Engineer: The target is a LUD domain-containing protein from Natrialbaceae.

Target sequence: MSRNDHVETPDHCRVFRDRLTEVGVDSTIIQATAVAHELEQRLEYPAVGAPLRITDASLPAEIEDEPTLKDLKRAAAGATSACLGVASQGSIVVTPNVQLDGPVSLYPPKHIAVLQVSDIVPDTASALEELSSQFATGANDAVFITGPSSTGDMGKSVVGVHGPAELEVLLVE

Starting minibinder: RLPRLTYEALKRAETPVERDPAGLHRRYALDGGYEATAYWDPSEKEPTPERAPALRIRRAPPR

Folding the sequences together gives this model.
């Protein structure tokens, strides 16, 4: 019973969401123009954000989007774009040396990532192929984040790549 | 240009598993002058790349 009559390409989004759920990450599909409102309802404050890189999507007006290190350490939540989603792994990909995406995604205990459905790729190999193209134009660094940290120890996330204790994904179509 | 990569391509560890206050990490060589760093929570008992909540891929530093 593995015929494709009931499943159409490109159902990478459904596979991605199923895998996110398996690794403990909630996801919600929204329109770009709803991003600020949905973030406002989900972020715990004080909150920080990195400028989003999605057309017609923006952070809530009250979010600190040029946070200092003090702001990052105080924040209950952070919002960023993700540049890719990896369906088979339930991973998001962030580029930490682009503006503040790295610190905002990793310092606060909760991370809400905003990701275009069109940036979901089927597997890690496809993601690296996409990053190869981006690395040719200047980016030198990428972080794949798969699920939240299993310890949840807030003090330990201070080092910056341990992963947040909570992760949520807003998928923009 | 990065090579195509699965977790299987991370077979050659360049360092032992190292611990810092945030957790465990280990560096791996990749083709094309890239390196990967896998990160695990300090409670992880079997720190394999497939179990890493975070995997950082970067161009290897200049010599």
């Amino acid at each position: 019973m593995s015929r494709n009559d009931h499943v159409e390409t490109p159902d990478h989004c459904r596979v991605f969401r199923d895998r996110l759920t398996e690794v403990g990450v909630d996801s919600t599909i929204i329109q770009a123009t709803a991003v600020a409102h949905e973030l406002e309802q989900r972020l715990e404050y004080p909150a920080v954000g990195a400028p989003l890189r999605i057309t017609d999507a923006s952070l809530p007006a009250e979010i600190e989007d040029e946070p200092t290190l003090k702001d990052l350490k105080r924040a209950a939540a952070g919002a960023t774009s993700a540049c890719l989603g990896v369906a088979s792994q339930g991973s998001i990909v962030v580029t930490p040396n682009v503006q503040l995406d790295g610190p905002v995604s990793l310092y606060p205990p909760k991370h809400i990532a905003v990701l275009q459905v069109s940036d979901i790729v089927p597997d890690t190999a496809s993601a690296l192929e996409e990053l190869s193209s981006q690395f040719a134009t200047g980016a030198n660094d990428a972080v794949f984040i798969t699920g939240p940290s299993s310890t949840g120890d807030m003090g330990k996330s201070v080092v910056g790549v341990h992963g947040p204790a909570e992760l949520e994904v807003l998928l923009v179509e | 240009r990065l090579p195509r990569l699965t977790y299987e391509a991370l077979k050659r560890a360049e360092t032992p598993v190292e611990r810092d206050p945030a957790g465990l990490h280990r560096r791996y060589a990749l083709d094309g002058g890239y390196e990967a760093t896998a990160y695990w929570d300090p409670s992880e008992k079997e720190p394999t790349p497939e179990r890493a909540p975070a995997l950082r891929i970067r161009r290897a530093p200049p010599r």

Analyst: All the structures and binding effects here come from computation rather than measurement.

Engineer: What does I57→V do, in the binder's fourth strand?

Analyst: Predicted affinity decreases. I57 rests against the target's L128 and F144 and forms a backbone hydrogen bond with A142. Valine is a carbon shorter and may fill that hydrophobic space less well, but the variant has no reliable placement on the target to confirm this.

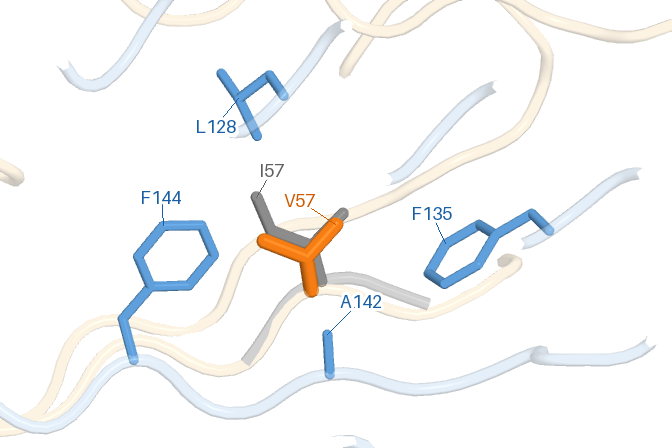
Binder I57→V near target L128, F135, A142 and F144, with the old side chain gray, the new one orange and target residues blue. Here and below, any dashes link polar atoms that lie close in one sampled model; a bond that most other predictions lack is treated as absent in the text.

Engineer: How about S43→V with A52→Y, both in binder loops?

Analyst: The pair comes out far behind in the prediction. S43 has no consistent partner, and A52 only grazes the target's T146. A bulky tyrosine might crowd the approach to the fourth strand, but the new binding arrangement is uncertain and neither substitution is tested alone.

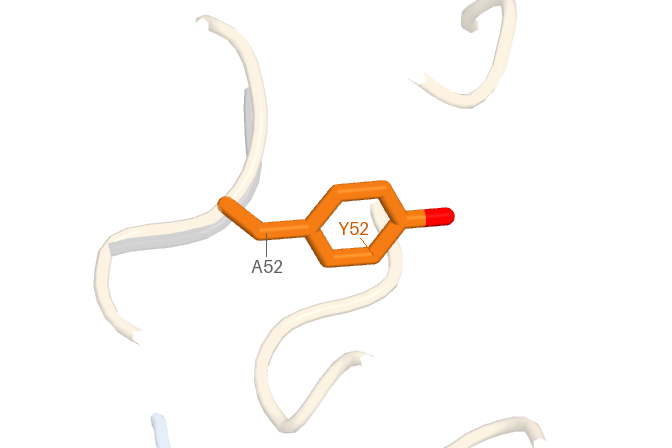
Binder A52→Y, with no target residue near enough to be drawn.

Engineer: And A22→F in a loop, with R56→N in the fourth strand?

Analyst: Predicted affinity decreases sharply. Binder A22 just brushes the target's K156, whereas R56 lies against D141 and V143 and forms a salt bridge with D141. Neutral asparagine cannot keep that charge pairing. The variant's position is unresolved, though, and the phenylalanine could also contribute.

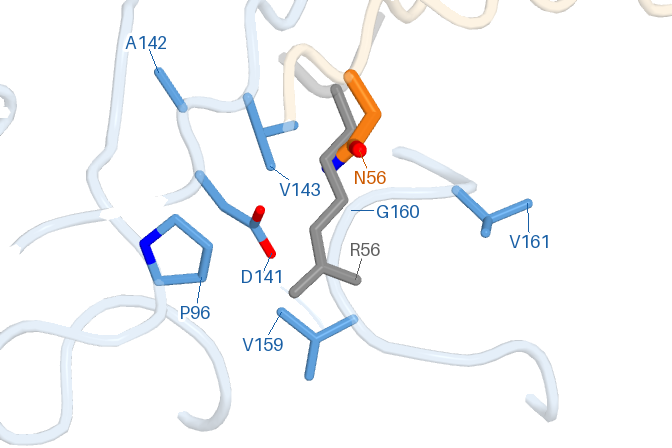
Binder R56→N beside target D141, V143 and V159.

Engineer: What happens with G23→R in the binder's second strand?

Analyst: It is predicted to be damaging. G23 has no lasting contact with the target and the variant cannot be placed with confidence, so contacts don't explain the result.

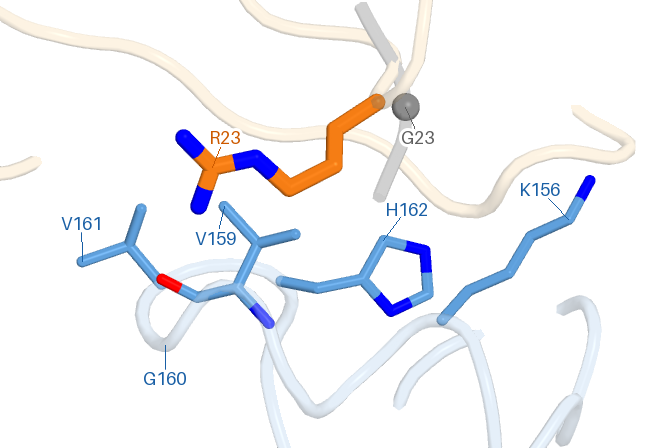
Binder G23→R, laid onto the earlier design's pose, near target K156, V159 and H162.

Engineer: Suppose the loop substitution D41→H accompanies R56→N.

Analyst: That comes out behind in the prediction. Binder D41 hydrogen-bonds to the target's S150, and R56 pairs with D141, so this step disturbs polar interactions in separate places. No dependable complex emerges, and their shares of the loss are unclear.

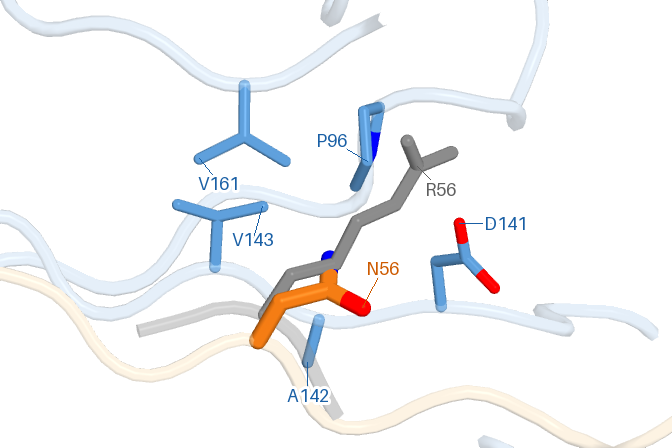
Binder R56→N near target P96, D141 and V143.

Engineer: What about R4→N, in the binder's opening loop?

Analyst: Predicted affinity decreases. R4 forms a salt bridge with E129 on a target helix. Asparagine has neither the charge nor the reach of arginine, a plausible cause, although how this variant sits is uncertain.

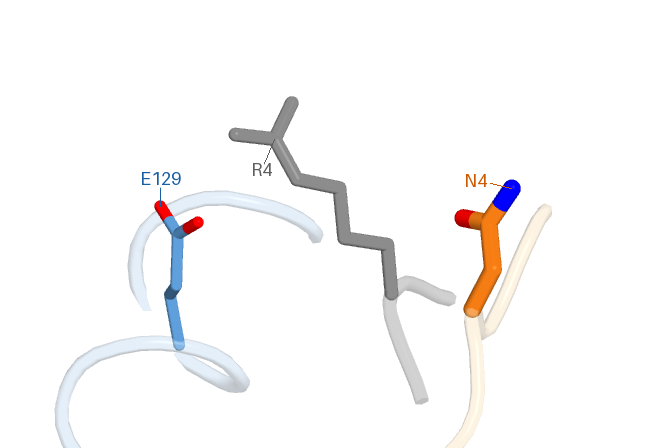
Binder R4→N, laid onto the earlier design's pose, with target E129.

Engineer: And L2→A in the same loop?

Analyst: That is predicted to be tolerated, with essentially no change. Leucine leans on the target's F135, while alanine only skims S132. This contact near the chain's end seems to add little here. With no gain, the starting sequence remains the working design.

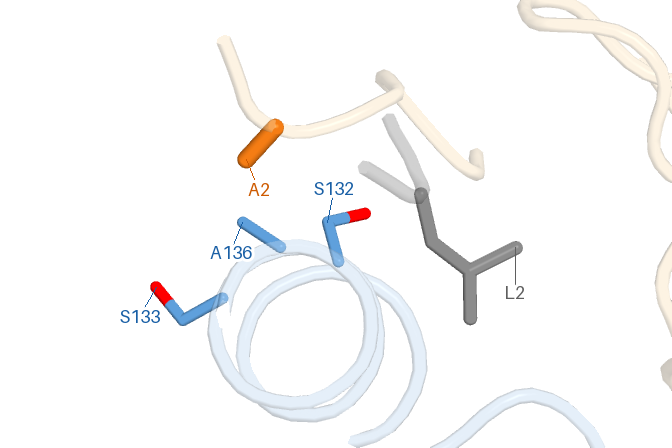
Binder L2→A near target S132, S133 and A136, with the old binder laid onto the new pose.

Engineer: How does R59→P fare, at the end of the fourth strand?

Analyst: Predicted affinity increases, and this becomes the working design. R59 makes a backbone hydrogen bond with the target's N140; proline, which has no amide hydrogen, nestles against N140 instead. Its ring may steady the end of the strand. Elsewhere, binder E50 meets target T124, binder I57 leaves target L128, and binder R51 approaches the like-charged target R19, so the gain may not be purely local.

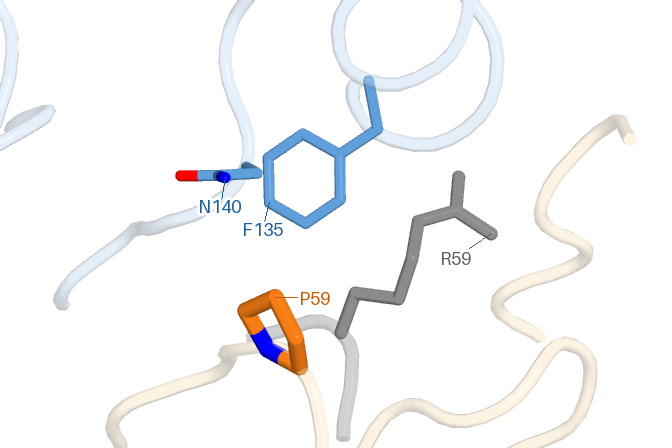
Binder R59→P beside target F135 and N140.

Engineer: With P59 in place, what does G23→R do?

Analyst: It comes out far behind in the prediction. Again the glycine has no regular target partner and the variant has no trustworthy placement. Both losses would fit a need for glycine's small size or backbone freedom within the binder, but that is an inference.

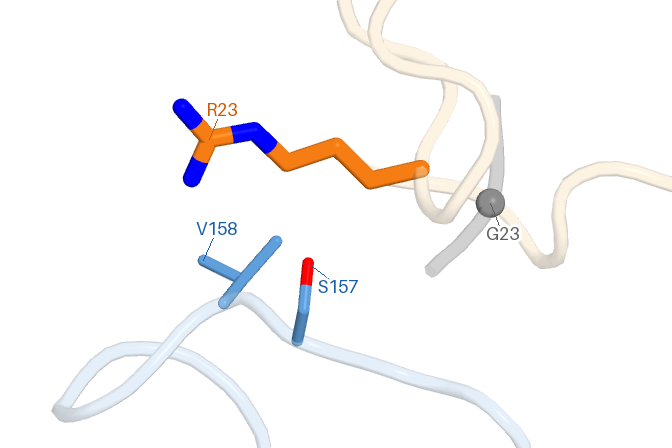
Binder G23→R near target S157 and V158.

Engineer: What of R12→N in the binder's first helix, together with R56→E?

Analyst: They are predicted to be severely damaging. Position 12 has no stable target contact with either residue. R56 bridges to the target's D141, touches V143 and hydrogen-bonds to the backbone of V159. Glutamate still lies against D141 and V143, but puts negative charge beside negative charge. The E50 contact and the close approach of R51 also disappear. Repulsion is the likeliest explanation, though R56→E is not tested alone.

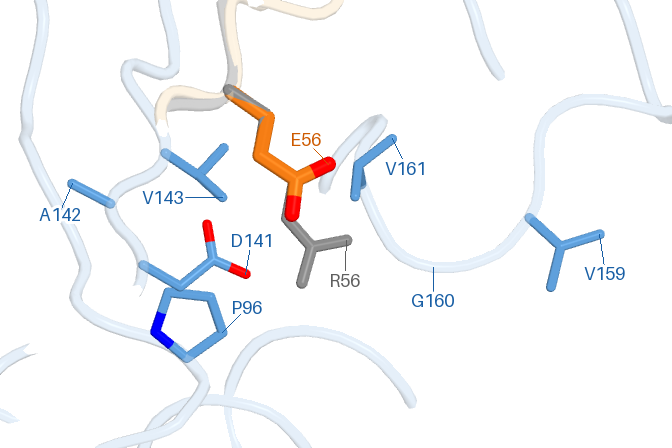
Binder R56→E near target D141, V143 and V159.

Engineer: And P53→R with A54→I, at the start of the fourth strand?

Analyst: The pair comes out ahead in the prediction and is carried forward. R53 keeps the backbone pairing with the target's T146 and adds a hydrogen bond to that residue's backbone. A54 only grazes target F144 and V161, whereas isoleucine, hydrophobic and well suited to strands, settles against V143.

Binder P42 also replaces D41 against target T151, E50 leaves T124, and R51 moves away from the target's R19. Either substitution, or both, could supply the gain.

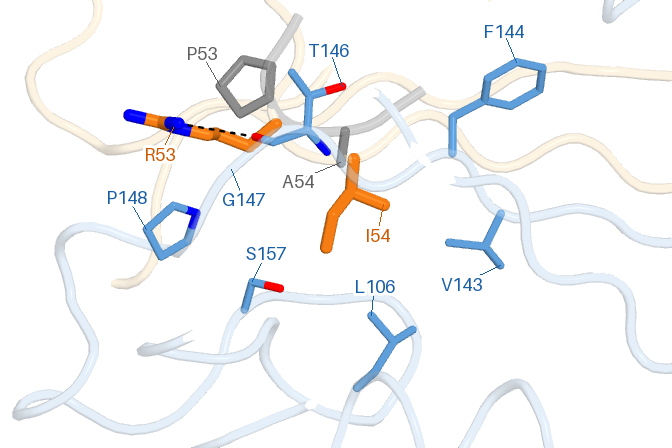
Binder P53→R and A54→I near target V143, F144, T146 and P148.

Engineer: What about P3→V in the opening loop, with L55→Y in the fourth strand?

Analyst: Predicted affinity decreases steeply. P3 lies against the target's F135 and A136, contacts that valine loses. Y55 keeps the backbone hydrogen bond with target F144 but loses leucine's side-chain fit against it, perhaps because the larger, more polar ring suits that space poorly. Binder L2 also leaves A136, and D41 takes the T151 contact back from P42. The substitutions' separate effects are unknown.

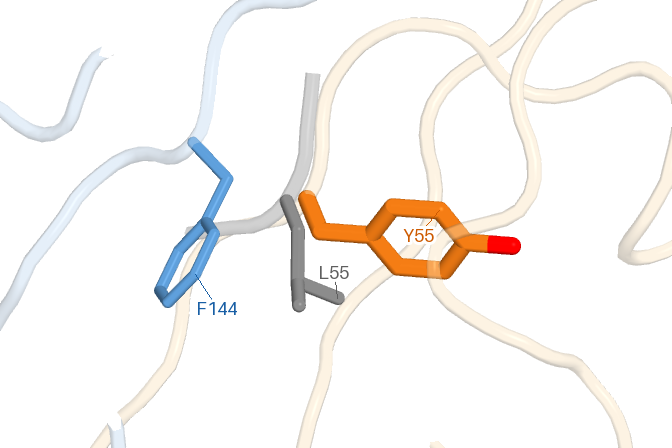
Binder L55→Y beside target F144.

Engineer: What does R56→N do by itself?

Analyst: It is predicted to be highly damaging. Arginine supplies the salt bridge to the target's D141 and rests on V143; with asparagine, no convincing complex forms in the prediction. This isolates position 56 and suggests that a long, positive side chain matters there, consistent with every earlier step that replaces it.

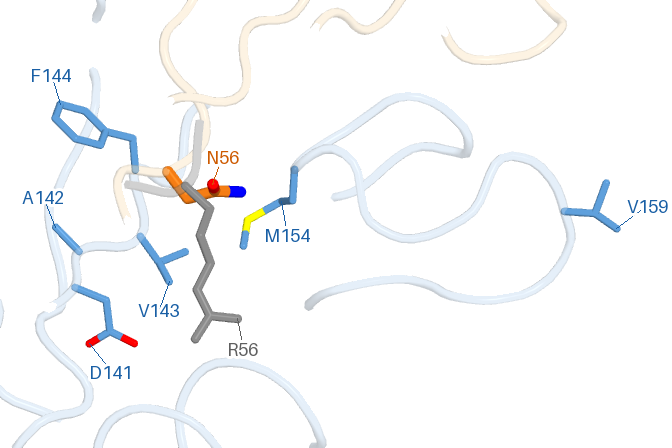
Binder R56→N near target D141, V143 and F144.

Engineer: How do A52→N and P59→A fare together?

Analyst: They come out behind in the prediction. Binder position 52 only brushes the target's T146 either way. A59 touches F135 and N140 and restores the backbone hydrogen bond to N140, and R56 lies closer against D141. However, binder L2, P3 and L5 lose their respective contacts with target A136, F135 and L131. Loosening that hydrophobic patch may outweigh the gains, though I can't assign it to either substitution.

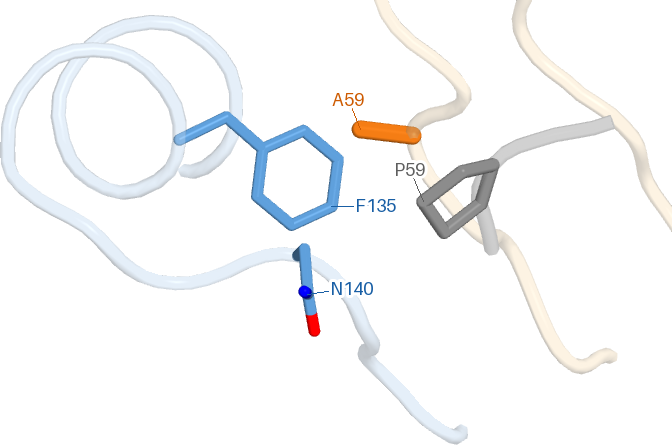
Binder P59→A beside target F135 and N140.

Engineer: And I57→V on the present working design?

Analyst: Here it is predicted to be tolerated, with no clear change, so I57 stays. Both residues touch the target's F135 and keep the backbone bond to A142. In the starting design, where this substitution loses ground, isoleucine contacts L128 and F144 instead. Its extra carbon apparently matters in that setting and little in this one.

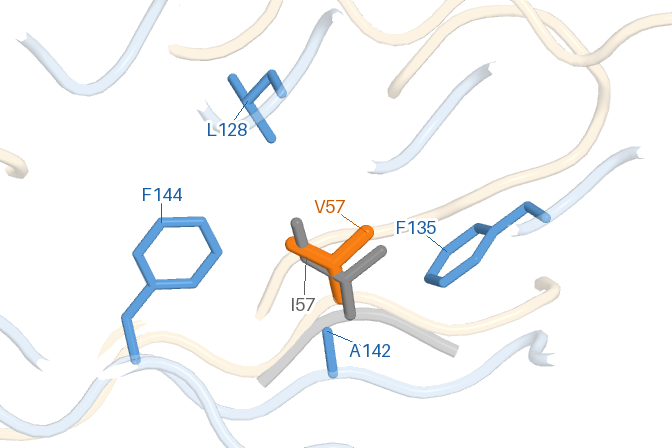
Binder I57→V near target L128, F135, A142 and F144.

Engineer: What does Y7→L do in the binder's first helix?

Analyst: It is predicted to be advantageous and joins the working design. Tyrosine lies against the target's T124 and L128, while leucine sits against A125 and L128. A smaller aliphatic side chain may fit this helical surface more snugly. Other contacts appear as well: binder L2 with target F135, Y39 with M154, and E50 with T124.

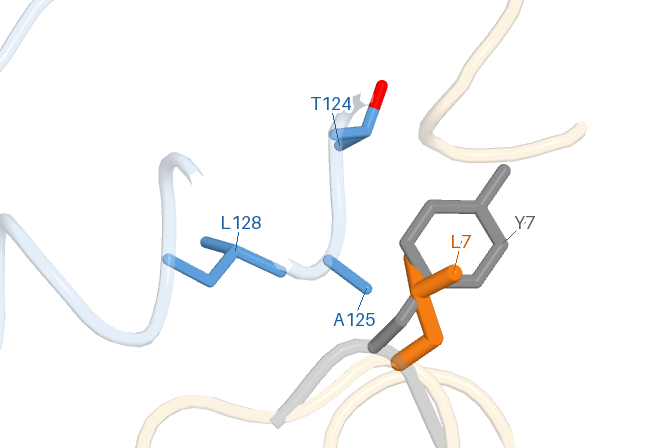
Binder Y7→L beside target T124, A125 and L128.

Engineer: Which design is best overall?

Analyst: The one carrying R59→P, P53→R, A54→I and Y7→L. It comes out far ahead of the start in the prediction, with a confidently modelled interface.

Final sequence: RLPRLTLEALKRAETPVERDPAGLHRRYALDGGYEATAYWDPSEKEPTPERARILRIRPAPPR

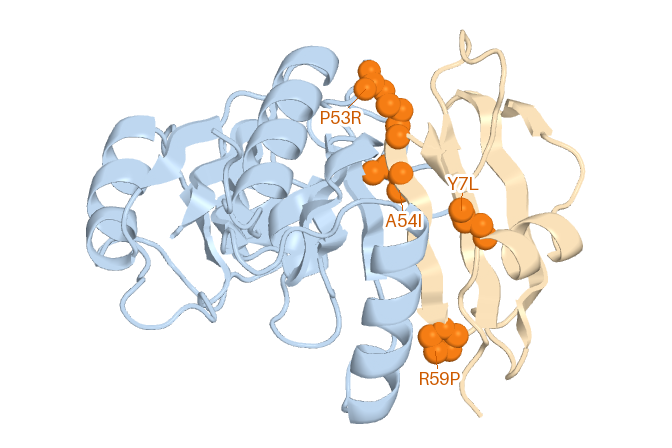
The whole final complex, with the target pale blue, the binder pale orange and side chains that differ from the start as orange spheres.

Engineer: So what does this target want from a binder?

Analyst: The predictions favor a strand that pairs with the target's own, with backbone hydrogen bonds from binder R53, L55 and I57 to target T146, F144 and A142. Along it, the best-supported side chain is R56, long and positive, opposite D141. Hydrophobic residues flank it: I54 against V143 and I145, L55 against F144, and isoleucine or, in the later setting, valine at 57 against F135. Proline is favored at 59, beside N140. R53 and I54 are supported only as a pair.

The predictions also favor nonpolar cover for the target helix from A125 to A136, supplied by binder L5, L7 and the apparently less critical L2, with leucine preferred to tyrosine at 7. Around these, binder Y34 meets target F135 and N140, A22 and Y39 meet M154, and D41 hydrogen-bonds to S150.

They argue against a neutral or negative replacement for binder R56, arginine in place of G23, and asparagine at 4, at least in the starting design. Tyrosine at 52 or 55 warrants caution too, though each appears only alongside another substitution.